# Tuning an antibody against Fis

The starting design is an antibody Fv, a paired heavy and light variable domain, set against Fis, a DNA-binding protein from Gammaproteobacteria. Structures and outcomes here are all computed, so every statement about binding is a prediction and none is a measurement.

Target sequence: MASLEEMELDKHRETLRQDIDKLVDKYLREIEWSVPDVDEQRARELILAEIEQHVKTLRGGSSLTA

Starting design: VH: QVQLLESGGKLVKPGGSLRLSCAASGFTDNNYRQIWIRQAPGKGLEWISYIGPLSGQKIYADSLMGRFTISRDNAKNSLYLQMNSLRTEDTAVYYCARYKVPILIGGLLTPLQIHWGQGTLVTVSS VL: DIVMTQSPLSLPVTPGEPASISCRSSQSLLYSNGKNYLEWYLQKPGQSPQLLIYLASNRASGVPDRFSGSGSGTDFTLKISRVEAEDAGVYYCMQRFDPKHTFGGGTKVEIK

Here is the predicted structure of the unmutated complex.
């Protein structure tokens, strides 16, 4: 049985994923603008790793990155 | 074995519009910075536009005054340049090019890899 | 935009003689990683440009060792130790320091 919170989140799951995509692209563009020889694949992975680390911190899981 | 081929260049009147295409073949991936460069008859090279490989960031030379739009379709391995409000000074051979930048890996610098098309002539005249 | 100024505009050279082409930028092309973002291209008659030198001093694949690049900051030089007939064409410097790349005006090398 889905909780009220789960049912409400279901209305927003696609938008939430799109917002994360936009966030990654925003910082990738910032790096591409500032660094003449950026490795775009590596920069994307670094951005994703930072997001993952912060999500773990928000959930209280920061020790998982050590 | 890799190839870039521009098409769409033709005679157009001032104020008109034209769309150039650049078809890529033989490339193993799409992780290239892609650019348009033009050369007016008897003149030098002028970089005009850029699109990034992942983010799709678009950058234009100020001289275009917002009249051109770069785009791509990775499924068709194609790069495009939409040119609007054409002027006689836009007369040029238009080249597409794509490149990978040097990256330091294990203390070794990878080379700059650049590939050019053959160019397509756009003539803007009454 | 970064303005790139080349000299000379035209350079007639006798086969076997050295040649030197200058490129000056309106601001430093030296990035904090110690690299100078300056490339040299050759455009032979009727052809697309071809890369000769990247990052000021590195020869591109297949480029003969008679071509060398040097310089840093705002002043760069392309040298050909012994010019050959096949070296005729227009040489361009280009900066890649700024996302809005710019070319020099070109130097036409003619073999006399």
């Amino acid at each position: 049985m889905a909780s009220l919170e789960e049912m409400e989140l279901d209305k927003h799951r696609e938008t939430l994923r799109q917002d994360i995509d936009k966030l990654v692209d925003k910082y990738l563009r910032e790096i591409e603008w500032s660094v003449p020889d950026v490795d775009e694949q590596r920069a994307r992975e670094l951005i994703l790793a930072e997001i993952e680390q912060h999500v773990k911190t928000l959930r209280g899981g920061s020790s998982l990155t050590a | 074995q890799v190839q870039l081929l521009e098409s769409g260049g033709k005679l157009v009147k001032p104020g008109g519009s034209l769309r150039l295409s650049c078809a890529a073949s033989g490339f193993t991936d799409n992780n290239y910075r892609q650019i348009w460069i033009r050369q007016a008859p008897g003149k030098g090279l002028e970089w005009i536009s850029y699109i990034g490989p992942l983010s799709g960031q678009k950058i234009y030379a100020d001289s275009l005054m917002g009249r051109f739009t770069i785009s791509r379709d990775n499924a068709k391995n194609s790069l495009y340049l939409q040119m609007n409000s054409l002027r006689t000074e836009d007369t040029a051979v238009y080249y597409c090019a794509r490149y990978k930048v040097p990256i330091l890996i294990g203390g070794l610098l990878t080379p700059l890899q650049i590939h050019w098309g053959q160019g397509t002539l756009v003539t803007v005249s009454s | 935009d970064i303005v790139m100024t080349q000299s000379p505009l035209s350079l007639p050279v006798t086969p076997g003689e050295p040649a030197s082409i200058s490129c000056r930028s309106s601001q430093s092309l030296l990035y904090s990683n110690g690299k100078n973002y300056l490339e040299w291209y050759l455009q032979k008659p009727g052809q697309s440009p071809q890369l000769l030198i990247y990052l000021a001093s590195n020869r591109a694949s297949g480029v003969p060792d008679r071509f060398s690049g040097s310089g840093s900051g705002t002043d760069f030089t392309l040298k050909i130790s012994r010019v050959e007939a096949e070296d005729a064409g227009v040489y361009y410097c280009m900066q890649r320091f700024d996302p809005k790349h710019t070319f020099g005006g070109g130097t036409k090398v003619e073999i006399k």

Numbering runs sequentially along each chain. The antibody straddles two helical stretches of Fis and the loop between them, Val35 to Asp39, a surface rich in acidic side chains.

Of the antibody's binding loops, or CDRs, H2 lies against target Leu28, Arg29, Glu32 and Trp33 on one helix and Glu40, Gln41 and Arg44 on the other. Heavy-chain Arg33 reaches between them, while CDR-H3 and the light chain gather around the target loop. Each variant is compared with the working design, the best one so far.

## Heavy-chain Arg33Trp

Problem: What happens when tryptophan replaces this CDR-H1 arginine?

Solution: The variant ranks worse. Arg33 forms a salt bridge with target Glu40 and hydrogen-bonds to the backbone of Pro36 and Val38. The variant cannot be placed reliably, but a rigid, uncharged ring is probably a poor substitute among these oxygens.

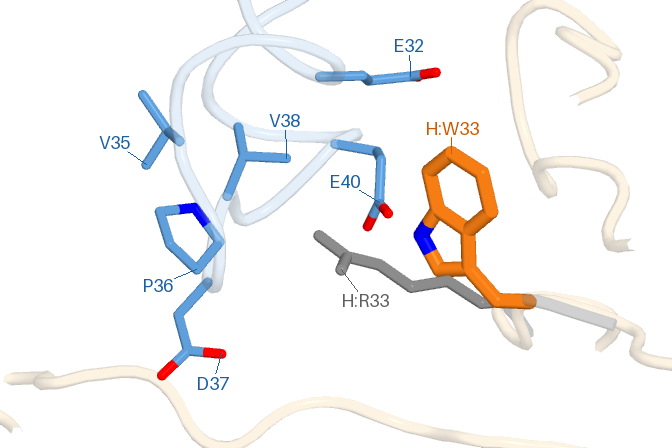
Heavy-chain Arg33Trp overlaid on the earlier pose near target Pro36, Val38 and Glu40, with the old side chain gray, the new one orange and target residues blue. In every panel, a dashed line is a polar contact in that particular model; some don't hold up in repeat predictions, and the text doesn't count them.

## Heavy-chain Arg33Tyr

Problem: How does tyrosine fare at the same position?

Solution: Predicted affinity falls sharply. Tyrosine can donate a hydrogen bond but has no positive charge for target Glu40. The pose is again uncertain, though both aromatic results suggest that this site prefers a flexible cation.

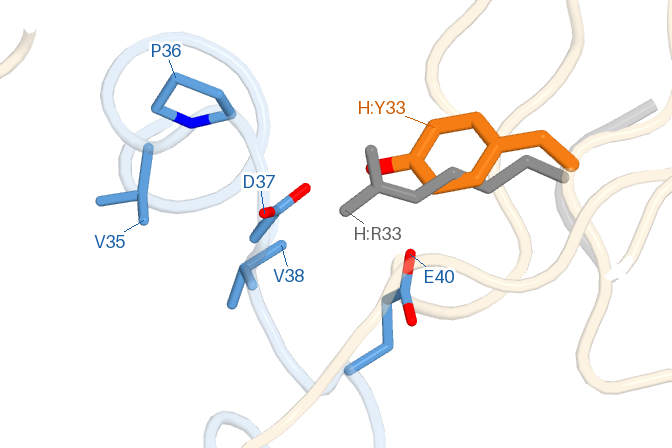
Heavy-chain Arg33Tyr overlaid on the earlier pose near target Pro36, Val38 and Glu40.

## Heavy-chain Pro102Asn

Problem: What does swapping a CDR-H3 proline for asparagine do?

Solution: It ranks worse. Pro102 only grazes target Asp37, and the variant has no dependable pose, so contacts do not explain the drop. Proline may help hold the loop's shape.

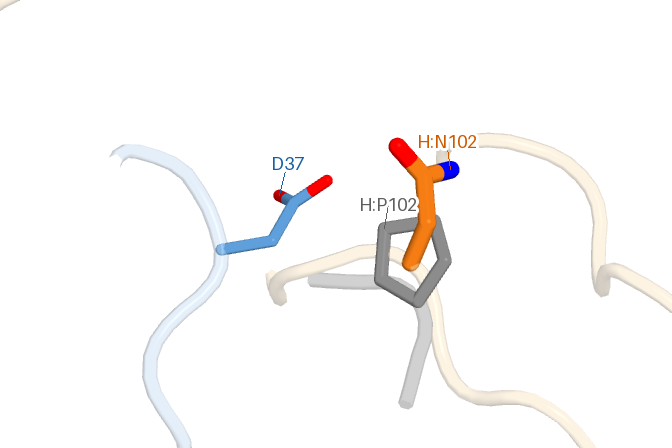
Heavy-chain Pro102Asn beside target Asp37.

## Heavy-chain Ser55Gly

Problem: What follows from removing this small CDR-H2 side chain?

Solution: The variant ranks far worse. Ser55 rests against target Leu28 and Arg29 and hydrogen-bonds to Glu32. No trustworthy pose emerges, but glycine lacks the hydroxyl and may also loosen the loop.

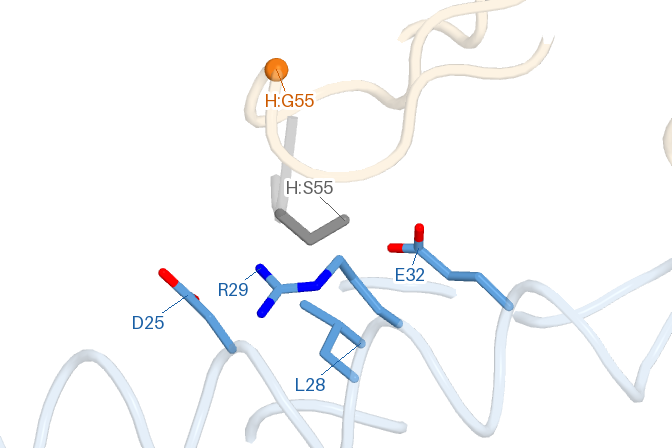
Heavy-chain Ser55Gly overlaid on the earlier pose near target Leu28, Arg29 and Glu32.

## Heavy-chain Gln57Met

Problem: How does methionine compare with glutamine further along CDR-H2?

Solution: Predicted affinity rises. Gln57 touches only target Arg29, whereas Met57 also reaches Glu32 and Trp33. A flexible, nonpolar chain likely suits the tryptophan ring and the carbon stems of its charged neighbors. Although light-chain Tyr37 loses its hydrogen bond to target Asp37, Met57 joins the working design.

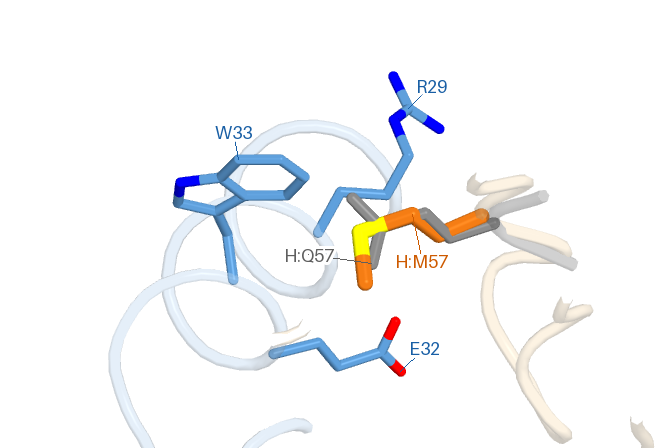
Heavy-chain Gln57Met with target Arg29, Glu32 and Trp33.

## Heavy-chain Met57Gln and Ile59Met

Problem: What if position 57 returns to glutamine and nearby position 59 takes methionine?

Solution: The pair ranks worse. Both Met57 and Ile59 lie against target Trp33, and the variant's placement is unclear. Giving up Met57 could account for the drop by itself, so Ile59Met is hard to judge.

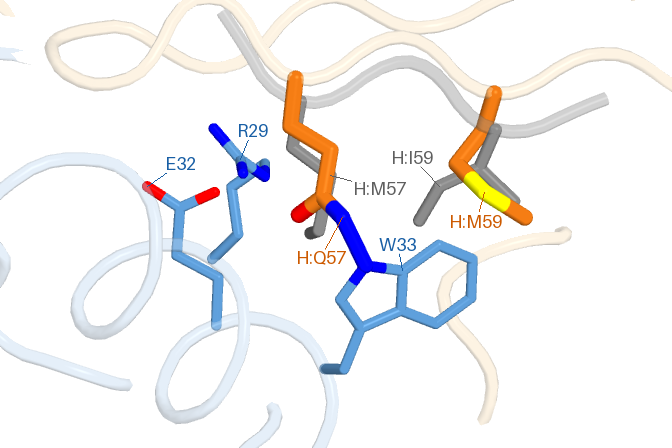
Heavy-chain Met57Gln and Ile59Met near target Arg29, Glu32 and Trp33.

## Light-chain Tyr37Trp, Leu55Ile and Phe97Leu

Problem: What comes of one change in each light-chain CDR?

Solution: Predicted affinity drops steeply. Tyr37 sits against target Pro36 and Asp37, while Leu55 just brushes Asp37 and Phe97 brushes Pro36. Tryptophan may crowd the target loop, but with no reliable pose and simultaneous changes, the cause stays open.

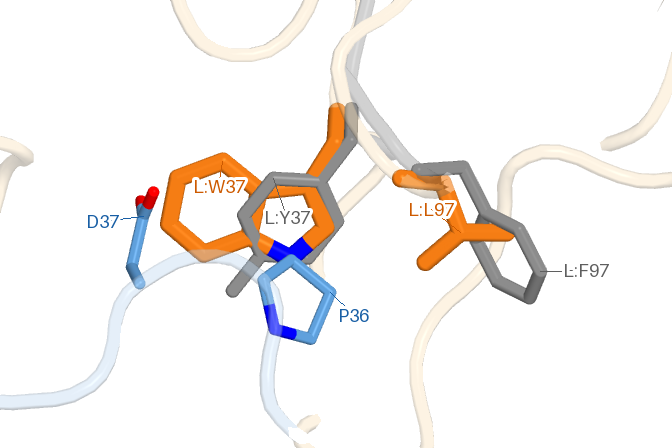
Light-chain Tyr37Trp and Phe97Leu overlaid on the earlier pose near target Pro36 and Asp37.

## Heavy-chain Ile59Met and light-chain Arg96Leu

Problem: How do a methionine in CDR-H2 and a leucine in CDR-L3 fare together?

Solution: They rank far worse. Light-chain Arg96 forms a salt bridge with target Asp37, which leucine cannot do. That is a plausible cause, though the pose is uncertain and heavy-chain Ile59Met also alters a residue touching target Trp33.

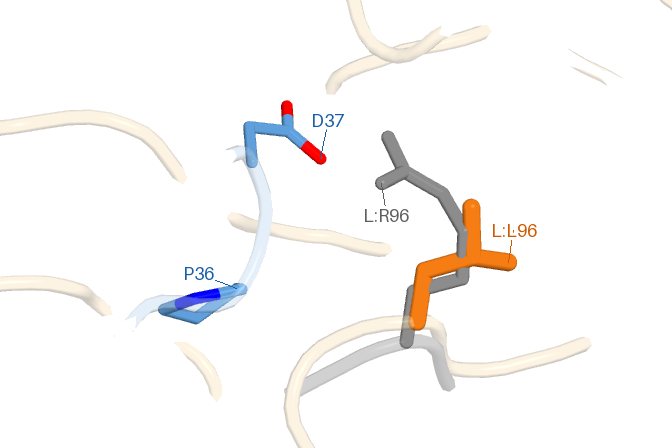
Light-chain Arg96Leu overlaid on the earlier pose near target Pro36 and Asp37.

## Heavy-chain Arg33Lys, Leu54Phe and Met57Gln

Problem: What happens with lysine in CDR-H1, plus phenylalanine and the original glutamine in CDR-H2?

Solution: The combination ranks worse. Lys33 keeps the hydrogen bond to target Val38's backbone, loses that to Pro36, and bridges to Glu32 instead of Glu40. Heavy-chain Asn31 gains hydrogen bonds to target Asp39 and the Gln41 backbone.

Phe54 picks up target Arg44 and a backbone hydrogen bond to Glu40 but leaves Leu28, and Gln57 touches only Trp33. The lost packing may outweigh the gains, though no change is isolated.

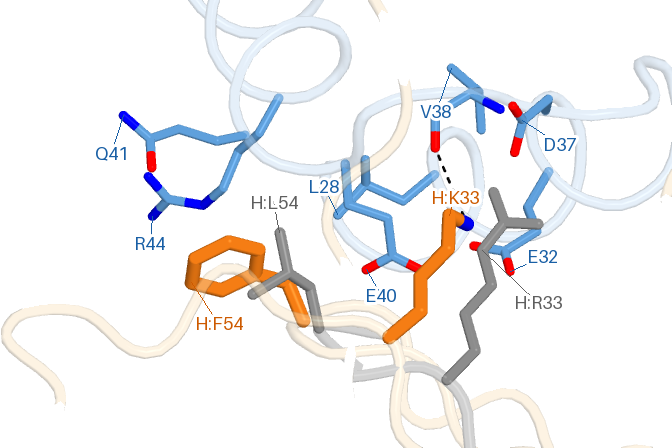
Heavy-chain Leu54Phe and Arg33Lys with target Leu28, Glu32, Val38, Glu40, Gln41 and Arg44.

## Heavy-chain Pro53Ala

Problem: What does alanine do in place of this CDR-H2 proline?

Solution: Predicted affinity holds about level. Ala53 makes lighter contact with target Glu40, and heavy-chain Leu54 slips off target Leu28, but heavy-chain Tyr50 gains packing and a hydrogen bond with target Glu32. These shifts seem to cancel, and the working design keeps its proline.

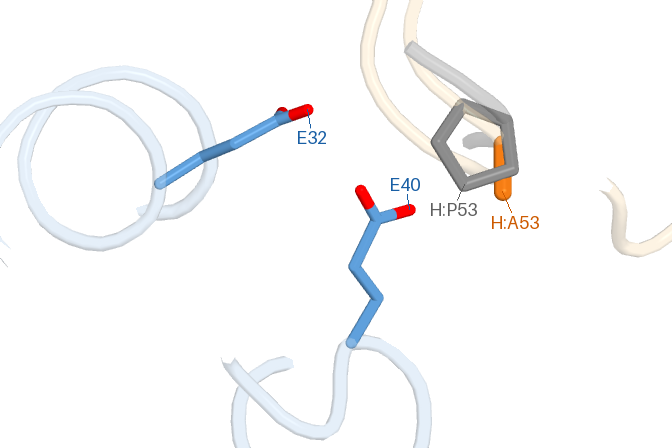
Heavy-chain Pro53Ala near target Glu32 and Glu40.

## Heavy-chain Leu54Tyr, Ser55Lys and Val101Arg

Problem: How does the interface respond to larger side chains in CDR-H2 and CDR-H3?

Solution: This variant ranks worse. Leu54 touches target Leu28, Glu40 and Gln41, Ser55 hydrogen-bonds to Glu32, and Val101 meets Asp37. Added positive charge might seem to suit these acids, but the bulkier residues may not fit. The model offers no firm pose to check.

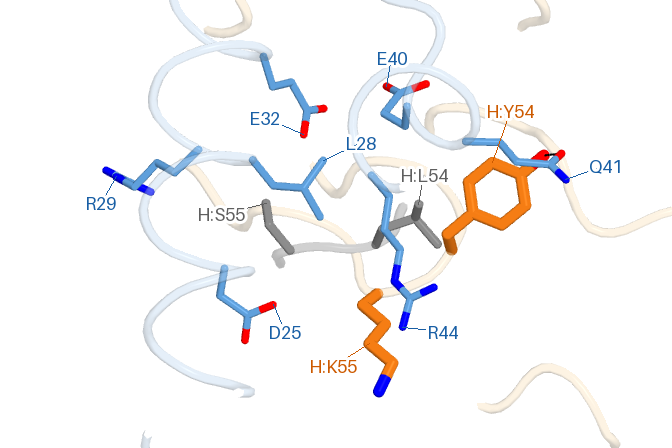
Heavy-chain Leu54Tyr and Ser55Lys near target Leu28, Arg29, Glu32, Glu40 and Gln41.

## Light-chain Tyr31Phe and Pro99Leu

Problem: What results from dropping a hydroxyl in CDR-L1 and placing leucine in CDR-L3?

Solution: The variant ranks better. Phe31 gives up tyrosine's hydrogen bond to the backbone of target Ser34 and lies against Val35 as well as Pro36. Leu99, like the proline, meets target Trp33. Light-chain Tyr37 regains its hydrogen bond to target Asp37, and heavy-chain Leu54 reaches target Arg44.

Nonpolar side chains appear to suit this hydrophobic patch, although the credit cannot be divided. Both changes enter the working design.

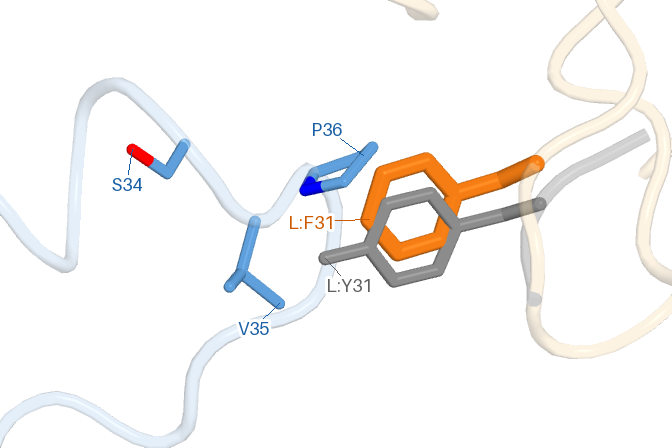
Light-chain Tyr31Phe with target Ser34, Val35 and Pro36.

## Heavy-chain Leu54Phe with light-chain Phe31Tyr and Leu99Pro

Problem: What if those light-chain changes are reversed while CDR-H2 takes a phenylalanine?

Solution: Predicted affinity falls. Light-chain Tyr31 trades target Val35 for its old bond to Ser34, and light-chain Pro99 still touches target Trp33. Heavy-chain Phe54 keeps target Glu40, Gln41 and Arg44 but misses Leu28. The reversals alone could explain the result, so phenylalanine's own effect is unresolved.

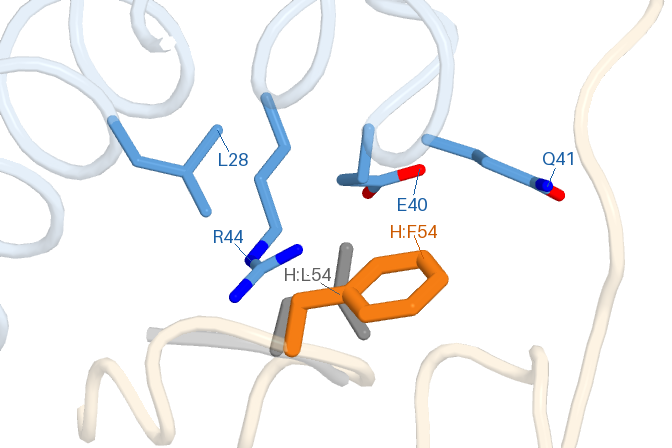
Heavy-chain Leu54Phe with target Leu28, Glu40, Gln41 and Arg44.

## Heavy-chain Arg33Lys, Pro53Ala and Gly56Asn

Problem: How do the lysine and alanine seen earlier fare alongside an asparagine in CDR-H2?

Solution: Predicted affinity rises sharply. Lys33 forms salt bridges with both target Glu32 and Glu40, keeping the bond to Val38's backbone but not Pro36's. Ala53 hydrogen-bonds to target Glu40 through a backbone NH, which proline lacks. Gly56 has no lasting contact, whereas Asn56 rests against target Asp25 and bonds to it through its own backbone.

Heavy-chain Asn31 again gains bonds to target Asp39 and the Gln41 backbone. Meanwhile heavy-chain Leu54 leaves target Leu28 and Arg44, and light-chain Tyr37 loses its bond to target Asp37. The richer network around the acids probably outweighs these losses, but no single change can claim the gain. All three are carried forward.

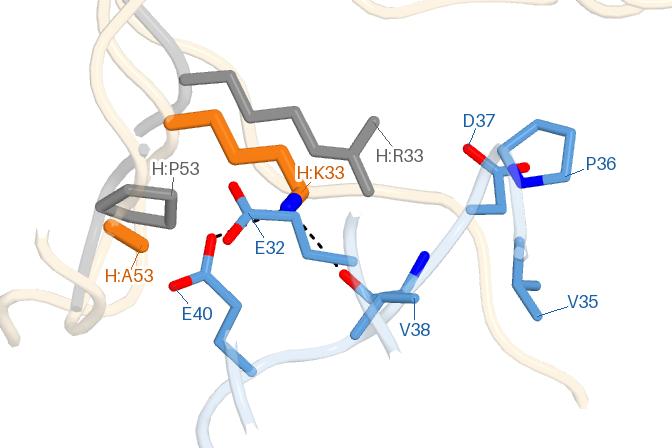
Heavy-chain Arg33Lys and Pro53Ala with target Glu32, Pro36, Val38 and Glu40.

## Heavy-chain Ala53Leu and light-chain Tyr37Ala

Problem: What happens when a CDR-H2 side chain grows and a CDR-L1 side chain shrinks?

Solution: The design ranks far worse, and its pose changes. Heavy-chain Leu53 touches target Asp37 instead of bonding to Glu40, while light-chain Ala37 loses tyrosine's hold on target Pro36 and Asp37. Crowding at one site or a gap at the other could be responsible.

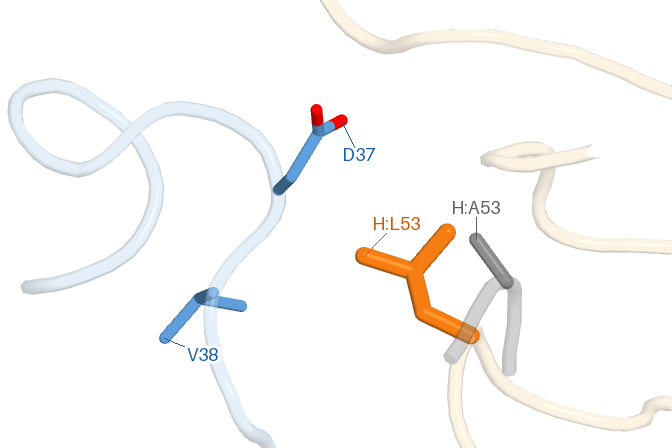
Heavy-chain Ala53Leu near target Asp37 and Val38, with the old binder overlaid on the new pose.

## Heavy-chain Asn56Lys

Problem: How does a positive charge fare at this CDR-H2 position?

Solution: It ranks worse. Lys56 forms a salt bridge with target Asp25 and touches Leu28, but the backbone bond to Asp25 disappears. Heavy-chain Leu54 regains target Leu28 and Arg44 yet loses its backbone bond to Glu40. Heavy-chain Ala53 packs less against target Glu40, and heavy-chain Asn31 loses its bond to target Gln41's backbone. The new charge pair seems not to repay the disturbed network.

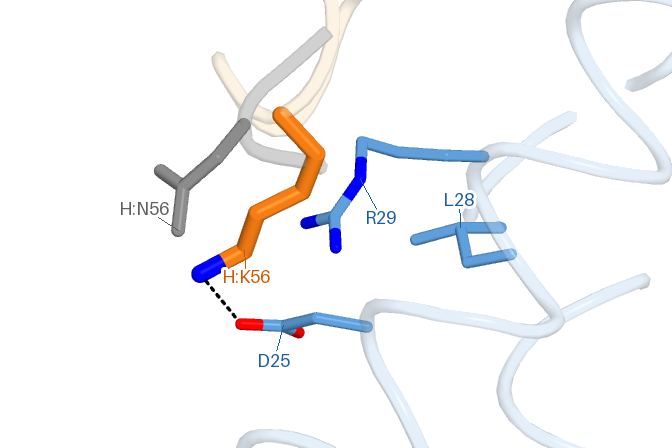
Heavy-chain Asn56Lys with target Asp25, Leu28 and Arg29.

## Heavy-chain Tyr50Leu and Leu54Gly with light-chain Phe97Tyr

Problem: What comes of smaller CDR-H2 residues and an extra hydroxyl in CDR-L3?

Solution: Predicted affinity falls a long way, and the antibody sits differently. Heavy-chain Leu50 loses tyrosine's packing and hydrogen bond with target Glu32. Heavy-chain Gly54 keeps the backbone bond to target Glu40 but sheds the packing against Glu40 and Gln41. Light-chain position 97, formerly grazing target Pro36, now bonds to Arg29 through its backbone. The stripped CDR-H2 contacts are a likely, though unisolated, cause.

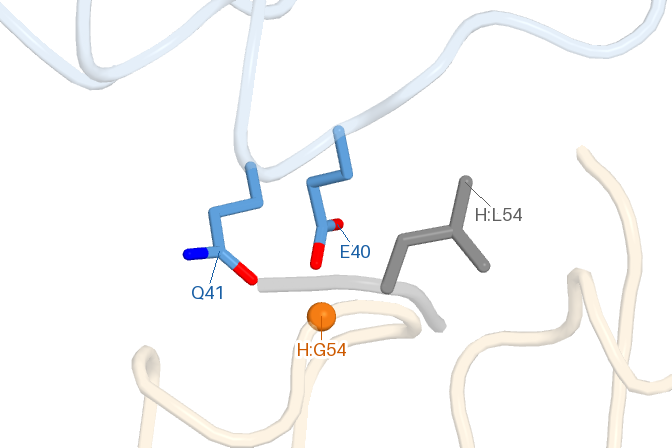
Heavy-chain Leu54Gly near target Glu40 and Gln41, with the old binder overlaid on the new pose.

## Heavy-chain Asn31Gly and Gly52Glu with light-chain Tyr37Phe

Problem: How do glycine in CDR-H1, glutamate in CDR-H2 and phenylalanine in CDR-L1 combine?

Solution: They rank far worse, with no settled pose. Heavy-chain Asn31 hydrogen-bonds to target Asp39 and Gln41, and glycine removes its side chain. Heavy-chain Gly52 skims target Glu32 and Glu40, where another acid would probably be cramped and repelled. Light-chain Phe37 keeps the ring that meets target Pro36 and Asp37, but its effect cannot be separated.

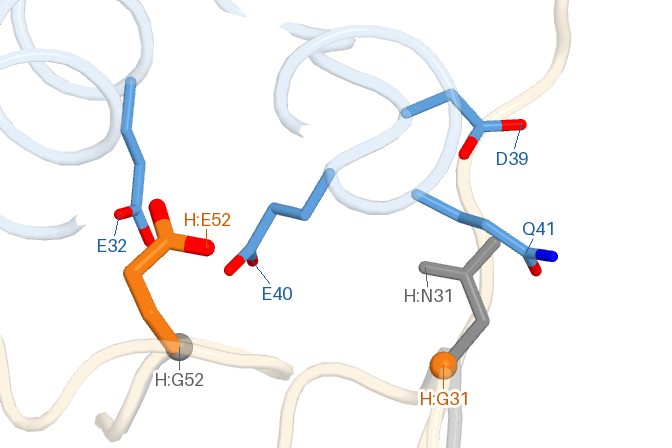
Heavy-chain Gly52Glu and Asn31Gly overlaid on the earlier pose near target Glu32, Asp39, Glu40 and Gln41.

## The resulting design

The best design carries heavy-chain Arg33Lys, Pro53Ala, Gly56Asn and Gln57Met with light-chain Tyr31Phe and Pro99Leu. It ranks far better than the start, and its interface is predicted with confidence.

Final design: VH: QVQLLESGGKLVKPGGSLRLSCAASGFTDNNYKQIWIRQAPGKGLEWISYIGALSNMKIYADSLMGRFTISRDNAKNSLYLQMNSLRTEDTAVYYCARYKVPILIGGLLTPLQIHWGQGTLVTVSS VL: DIVMTQSPLSLPVTPGEPASISCRSSQSLLFSNGKNYLEWYLQKPGQSPQLLIYLASNRASGVPDRFSGSGSGTDFTLKISRVEAEDAGVYYCMQRFDLKHTFGGGTKVEIK

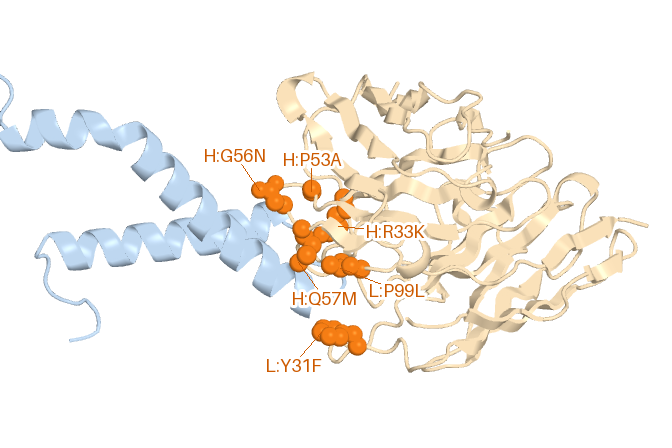
The final complex, with the target pale blue, the binder pale orange and side chains that differ from the start as orange spheres.

## What Fis wants from a binder

Around target Glu32 and Glu40, the predictions favor a flexible cation and hydrogen-bond donors. On the heavy chain, that means Lys33, the hydroxyls of Tyr50 and Ser55, and the CDR-H2 backbone, with a small residue at 53 and Leu54 packed alongside. Neutral amides serve the edges, with heavy-chain Asn56 at target Asp25 and heavy-chain Asn31 at target Asp39 and Gln41.

Target Trp33 is best met by nonpolar side chains: heavy-chain Met57 and Ile59 and light-chain Leu99. Along the target loop, the favored design places light-chain Phe31 and Tyr37 against Pro36, pairs light-chain Arg96 with Asp37, and rests heavy-chain Val101 and Ile103 against Asp39.

Single changes argue against aromatics at heavy-chain 33, glycine at 55, lysine at 56 and asparagine at 102. Combined changes more tentatively warn against bulk at heavy-chain 53, an acid at heavy-chain 52, and losing light-chain Arg96 or Tyr37. Even on this acidic surface, the predictions favor positive charge only where it fits the surrounding hydrogen bonds.